The target is the ubiquitin-like protease family profile domain-containing protein of Euplotes crassus.

Target sequence: MWVTDQVINFFYEYLNEYFQEGDKIKFLDPACVALMYHMTEIESLFEVFMPLKLDKADVIFCPINDNQSPFKTGGTHWALLVYLKATDSFHYFDSAGGEISNRRSVASKLRALISRRKESYFMKELSSEVETFRPGPRQENSYDCGLFVMATTLYLVSMYKANRRRLKSIDNFELIQHVNQDEVGEMRQYIRDLIFDVCCISDKYTLNKVF

Starting minibinder sequence: MSAEELAEKLYEYVRNGGTSLWEFVKEEAEELGISPEEVLKMLGQFFVRFMESGKSPQMSLEIARIIFLQ

Predicted complex (target, then binder):
């Protein structure tokens, strides 16, 4: 939803400022991802998104939302699509255990933008591979998927930095030890404290409504 | 209409409980007499400009507070 959308983007802009990796890591605004999904014309896609310089990135973090699905009523589900340049591969993280259909369409559009070649969008075999990360972090409730997206992003960017700005493989066991329901509970409080400190918000009841 | 004005309408749509970007895009395209793709381009260029200009985390959250806390 847009509220969760804004919190994810706040955190992404904070991470971008904190890690200072410039063009090497792209933390995509969920609003841009939603717009990208709905664009059907490759010319529009390039006109709008080429300025992001996705071809320069070692890692791209792409939050995926399923709010355009006719099967979703009530809550919004979030998952994370990650591009790794070192292996030229897309990885999909879904803490609810599903697969959002949008992920393939978004991945195809990202691959075209990364290659800077419109014709690559029409080459199915290059655009269809998205590896679902299994086993992976799993939520134990119906509402923490956005926190799992943020926690997974934080872990992966930290690993990229720790590995001398290279990320080519992700250890399932290590990821789950750092991103799970218990750790995500602490992540929620961490994000609330961060918003309070960065934005000088004095009303903690108001912060609860953001989440 | 400007990209900024269109984005303001999107924020109001969300504030009023709207949950579908695509439905918003279709309705605005009909109202403006332009294609849904043109609406998508206007919104996309607005949000990409925000990303490029380095809007601070404070600005992103202030937008969320305006939308969410009305």
């Amino acid at each position: 939803m847009w509220v969760t959308d804004q919190v994810i983007n706040f955190f992404y802009e904070y991470l971008n400022e904190y890690f200072q990796e410039g063009d090497k890591i792209k933390f995509l605004d969920p609003a841009c991802v939603a717009l990208m999904y709905h664009m059907t014309e490759i010319e529009s896609l390039f006109e709008v998104f080429m300025p992001l310089k996705l071809d320069k990135a070692d890692v791209i973090f792409c939050p995926i939302n399923d709010n355009q699905s006719p099967f979703k009523t009530g809550g919004t589900h979030w998952a994370l699509l990650v591009y790794l340049k070192a292996t030229d591969s897309f990885h999909y993280f879904d803490s609810a255990g599903g697969e959002i259909s949008n992920r393939r369409s978004v991945a195809s559009k990202l691959r075209a933008l990364i290659s800077r070649r419109k014709e690559s969008y029409f080459m199915k075999e290059l655009s269809s591979e998205v590896e679902t990360f299994r086993p992976g972090p799993r939520q134990e409730n119906s509402y923490d998927c956005g926190l799992f997206v943020m926690a997974t992003t934080l872990y992966l960017v930290s690993m990229y930095k720790a590995n001398r700005r290279r990320l080519k493989s992700i250890d399932n066991f290590e990821l789950i030890q750092h991103v799970n329901q218990d750790e995500v509970g602490e992540m929620r409080q961490y994000i609330r404290d961060l918003i309070f400190d960065v934005c000088c918000i004095s009303d903690k009841y108001t912060l609860n409504k953001v989440f | 209409m400007s990209a900024e004005e269109l984005a303001e309408k999107l924020y109001e749509y969300v504030r009023n409980g709207g949950t579908s970007l695509w439905e918003f895009v279709k309705e605005e395209a009909e109202e403006l007499g332009i294609s849904p793709e043109e609406v998508l381009k206007m919104l996309g260029q607005f949000f990409v400009r925000f990303m490029e200009s380095g809007k601070s985390p404070q600005m992103s959250l202030e937008i969320a507070r305006i939308i969410f806390l009305q």

All structures and effects on binding here are predictions, presumably reasonable ones, and none was measured.

In the first step, leucine in place of the binder's Phe68 left predicted binding about the same. The phenylalanine had no consistent partner, whereas the leucine rested against the target's Ile195. This hydrophobic contact brought no clear benefit, and the starting design was kept.

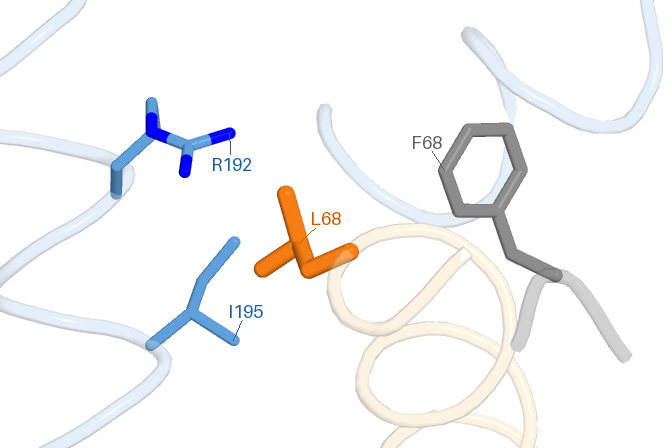
Leucine in place of Phe68 near the target's Arg192 and Ile195, with the old side chain in gray, the new in orange and target residues in blue. Here and below, any dashes link polar atoms that lie close in one sampled model; the text counts only contacts that most of the models share.

Valine in place of the binder's Thr19, with leucine in place of its Val48, was predicted to weaken binding greatly. Thr19, in a loop, had only grazed the target, but Val48, on helix 3, had nestled against the target's Val48, Phe49 and Leu52. The variant could not be placed reliably and was dropped. A longer side chain may have crowded that patch, though neither replacement was tried alone.

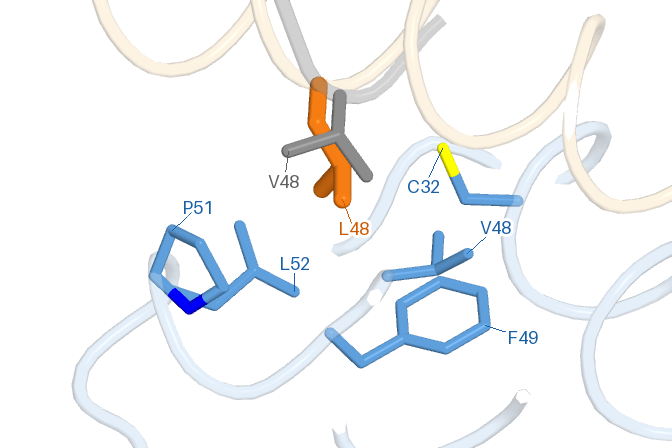
Leucine in place of the binder's Val48, near the target's Val48, Phe49 and Leu52.

The next step put tryptophan in place of the binder's Leu43 and isoleucine in place of Leu61, and was predicted to diminish binding sharply. Leu43 had lain against the target's Leu35, while Leu61 had only brushed Phe10 and Cys199. No dependable binding arrangement emerged, perhaps because tryptophan needed too much room, and the starting design remained.

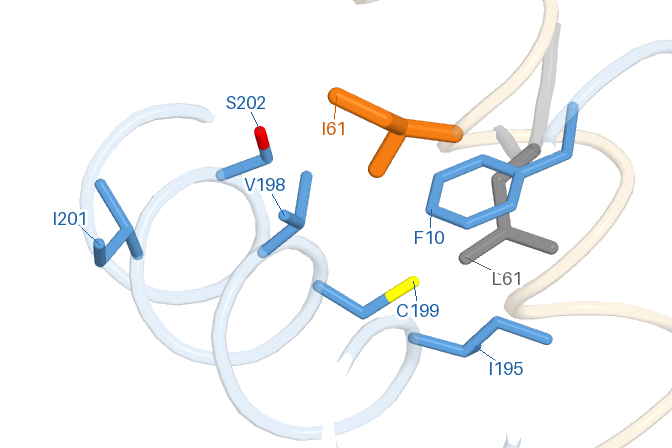
Isoleucine in place of Leu61, near the target's Phe10 and Cys199.

Tyrosine in place of the binder's Leu10, with lysine in place of Leu61, was predicted to strengthen binding. Position 10 lost its contact with the target's Trp2, but Lys61, on helix 4, formed a salt bridge with the target's Glu13. The binder shifted, bringing its Ala64 against Val7 and its Leu69 against Arg192 and Ile195. Both the charge pairing and the new packing may have helped. This became the best design so far.

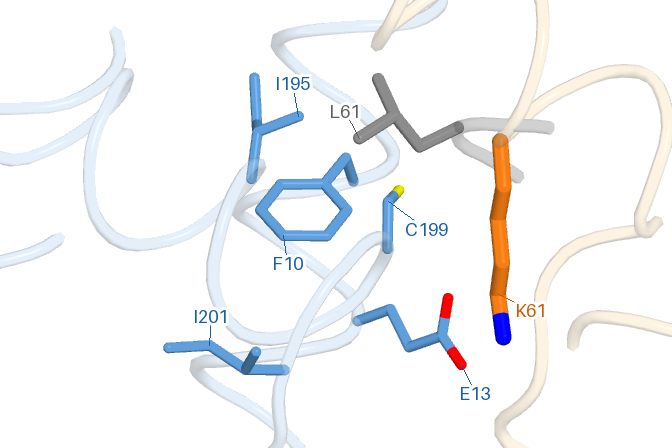
Lysine in place of Leu61, near the target's Phe10 and Glu13.

On that background, phenylalanine in place of the binder's Glu37 was predicted to weaken binding severely. The glutamate had hydrogen-bonded to the backbone of the target's Thr40 and Glu41, and to the side chains of Thr40 and Ser44. The ring could make none of these bonds and scarcely reached Thr40. The binder moved, and its Lys41 lost its packing against Ser44 and Val48. Glu37, evidently a polar anchor, was retained.

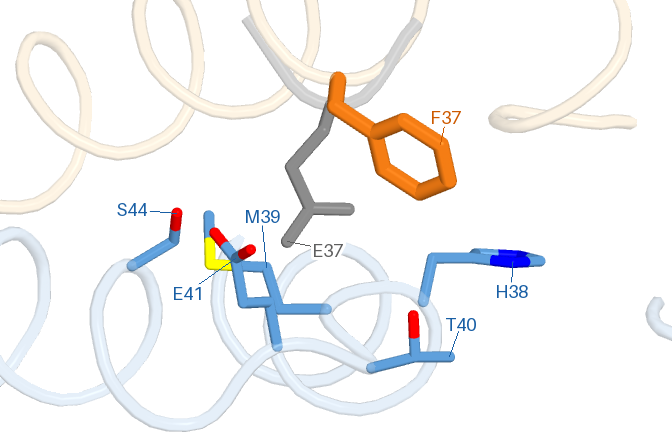
Phenylalanine in place of Glu37, near the target's Thr40, Glu41 and Ser44.

Asparagine in place of the binder's Lys41, with isoleucine in place of Leu43, was predicted to diminish binding greatly. Lys41 had lain along the target's Ser44 and Val48 and paired with Glu47, roles that a short, neutral asparagine would struggle to fill. Isoleucine might also have fitted the target's Leu35 differently. The variant's placement was too uncertain to tell, and it was set aside.

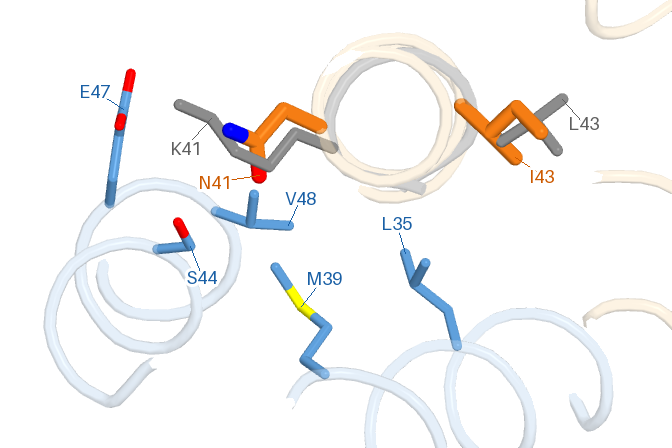
Asparagine in place of Lys41 and isoleucine in place of Leu43, near the target's Leu35, Ser44, Glu47 and Val48.

Tyrosine in place of the binder's Lys61 was predicted to weaken binding. The ring met the target's Phe10 and Cys199, but the salt bridge to Glu13 vanished, and the binder's Leu69 came away from Ile195 and Phe196. The new packing apparently did not repay those losses, so lysine stayed.

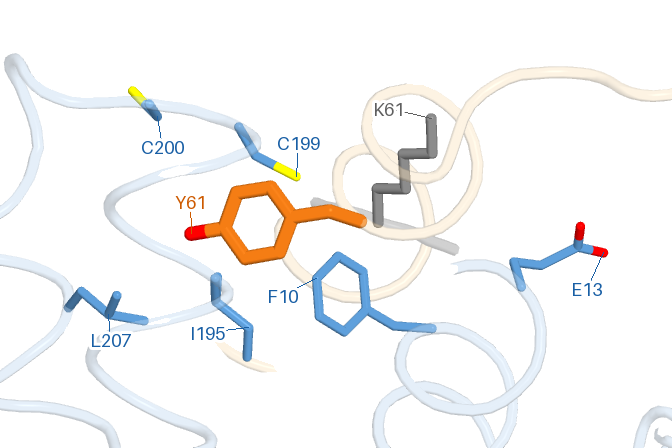
Tyrosine in place of Lys61, near the target's Phe10, Glu13 and Cys199.

With glutamine in place of the binder's Tyr10 and methionine in place of Glu37, the design was predicted to bind far more weakly. It had no reliable position on the target and was discarded. Tyr10 had lacked a regular partner, so the likelier cause was methionine's inability to reproduce the hydrogen bonds of Glu37, consistent with the earlier phenylalanine result.

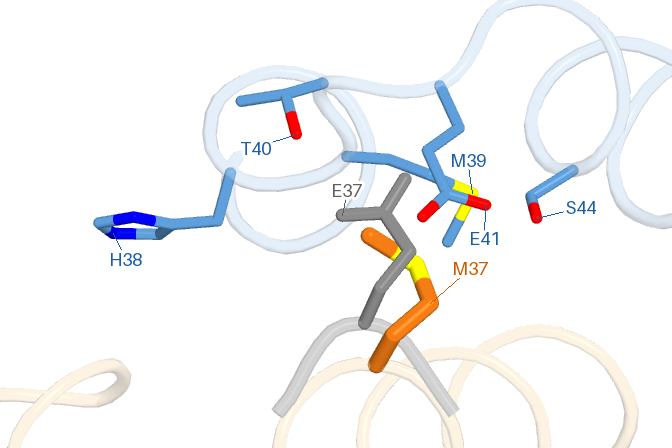
Methionine in place of Glu37, near the target's Thr40, Glu41 and Ser44.

Tyrosine in place of the binder's Leu40 and phenylalanine in place of Leu43 were together predicted to diminish binding drastically. Both leucines had touched the target's Leu35, and Leu40 had also reached His38 and Met39. Two rigid rings may have overfilled this space, though the variant's arrangement was too doubtful to confirm it. The leucines were kept.

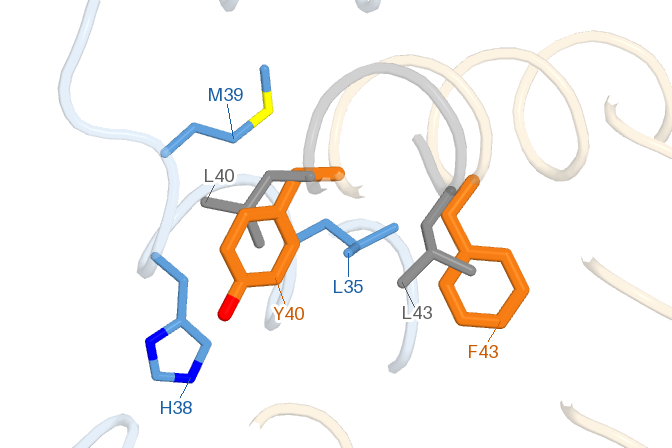
Tyrosine in place of Leu40 and phenylalanine in place of Leu43, near the target's Leu35, His38 and Met39.

Another step, tyrosine in place of the binder's Ser20 and asparagine in place of Ala64, was predicted to weaken binding. Unlike the serine, Tyr20 engaged the target at Asn67, Ser69 and Pro70, hydrogen-bonding to the Ser69 backbone. Position 64 traded the target's Gln6 and Val7 for Phe10. As the binder shifted, its Glu37 lost a hydrogen bond to Thr40 and its Phe68 left Ile191. The gains seemingly came at the expense of established contacts, and neither replacement was kept.

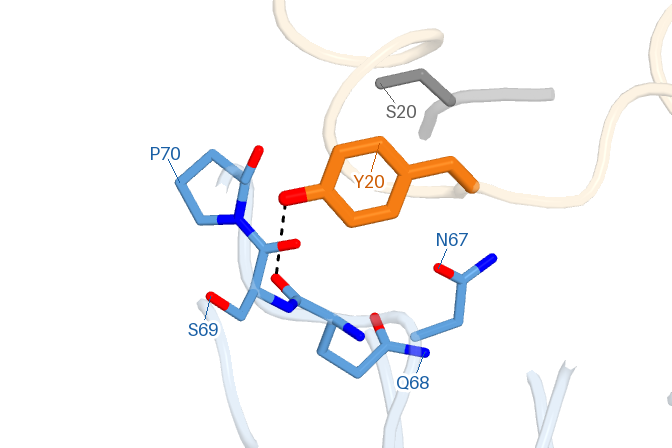
Tyrosine in place of Ser20, near the target's Asn67, Ser69 and Pro70.

Isoleucine in place of the binder's Leu21, on helix 2, was predicted to boost binding. Both side chains rested on the target's Leu35, and elsewhere the binder's Leu69 lost contact with Phe196. The contacts did not explain the gain, although isoleucine's different branching may have fitted better. This became the best design so far.

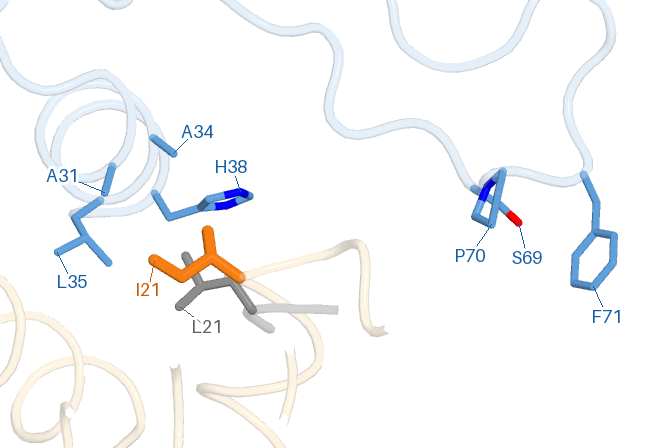
Isoleucine in place of Leu21, near the target's Ala31, Ala34 and Leu35.

Tryptophan in place of both Gly44 and Ala64 of the binder was predicted to weaken binding greatly. Gly44 had just skimmed the target's Leu35 and Val48, and Ala64 had sat against Gln6 and Val7. Small residues let helices approach a surface closely, so either large ring could have held the binder away. The variant found no convincing placement and was dropped.

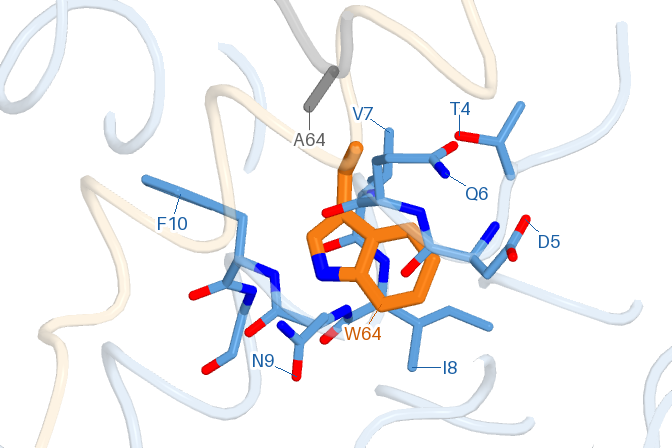
Tryptophan in place of Ala64, overlaid on the earlier complex near the target's Gln6 and Val7.

Phenylalanine in place of the binder's Pro57 made no clear difference to predicted binding. Where proline had no lasting contact, the ring met the target's Phe10, Glu13, Tyr14, Glu17 and Val198. However, the binder shifted, losing the Lys61 salt bridge and the hydrogen bonds from its Ser56 to the target's Asn9 and Glu13. Gains and losses may have cancelled, and the best design so far stood.

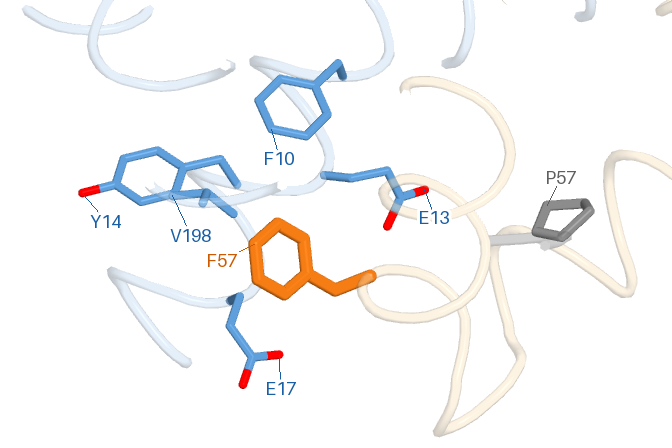
Phenylalanine in place of Pro57, near the target's Phe10, Glu13, Tyr14 and Glu17.

Leucine in place of both Phe47 and Phe68 of the binder was predicted to diminish binding. Position 47 kept the target's Ala31 and Cys32 but lost Leu35. Phe68 had by now settled among the target's Val3, Val7, Ile191, Arg192 and Ile195; leucine retained only Ile195 of these, adding Cys199 and Val210. The binder moved and its Ser56 lost its hydrogen bonds. Leucine at 68 had been neutral when that position was unengaged, so either the new context or Leu47 could explain the decline. Both phenylalanines stayed.

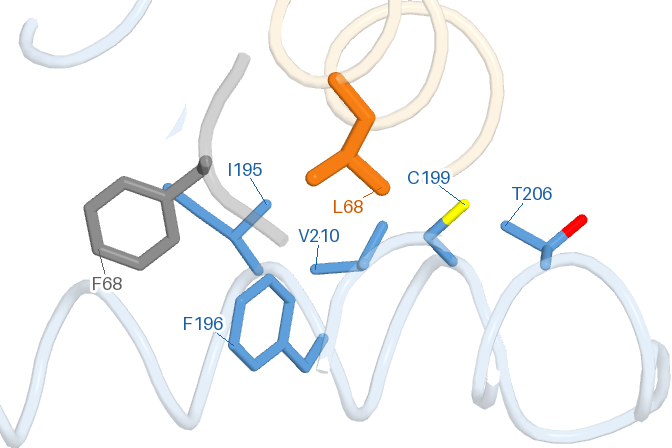
Leucine in place of Phe68, near the target's Ile195, Cys199 and Val210.

Arginine in place of the binder's Met51, with phenylalanine in place of Pro57, was predicted to strengthen binding. Met51 had touched the target's Leu28, Asp29, Cys32 and Leu52. Arg51 instead formed a salt bridge with Glu13 and hydrogen-bonded to the Phe27 backbone, while the previously unengaged position 57 met Phe10, Glu13, Tyr14 and Glu17. Since Phe57 alone had been neutral, arginine seemed to make the difference, by itself or in cooperation with the ring. Both were kept.

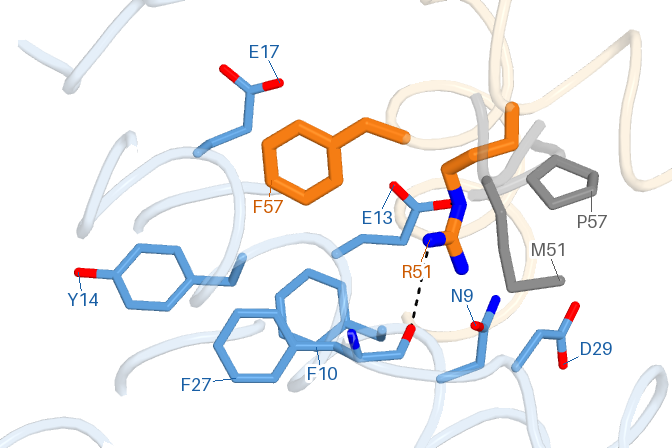
Arginine in place of Met51 and phenylalanine in place of Pro57, near the target's Phe10, Glu13, Tyr14 and Phe27.

That design, carrying Tyr10, Ile21, Arg51, Phe57 and Lys61, was the best overall and was predicted to bind far more strongly than the starting one.

Final sequence: MSAEELAEKYYEYVRNGGTSIWEFVKEEAEELGISPEEVLKMLGQFFVRFRESGKSFQMSKEIARIIFLQ

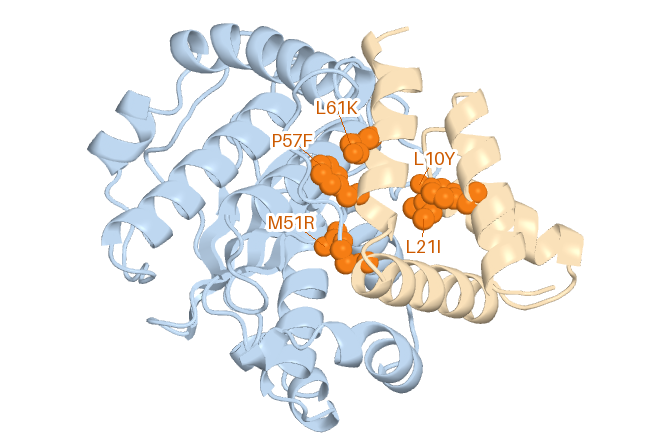
The final complex, with the target in pale blue, the binder in pale orange and the side chains that differ from the start as orange spheres.

For this target, the predictions favored a binder anchored by helices 3 and 4. Glu37 supplied hydrogen bonds around the target's Thr40 and Ser44, Lys41 paired with Glu47, and a positive side chain met Glu13. Arg51 filled that role in the end, while Lys61 lay against the target's Phe10, Val198 and Cys199.

The hydrophobic surface from the target's Leu35 to Leu52 suited the binder's Ile21, Leu40, Leu43, Phe47 and Val48. Aromatic rings fitted at 57, by the target's Phe10 and Tyr14, and at 68, by Val7 and Ile195. The predictions argued against a nonpolar residue at 37, tyrosine at 61 and, from paired replacements only, extra bulk at 40, 43, 44, 48 and 64. New contacts offered no assurance of a gain when they displaced existing ones.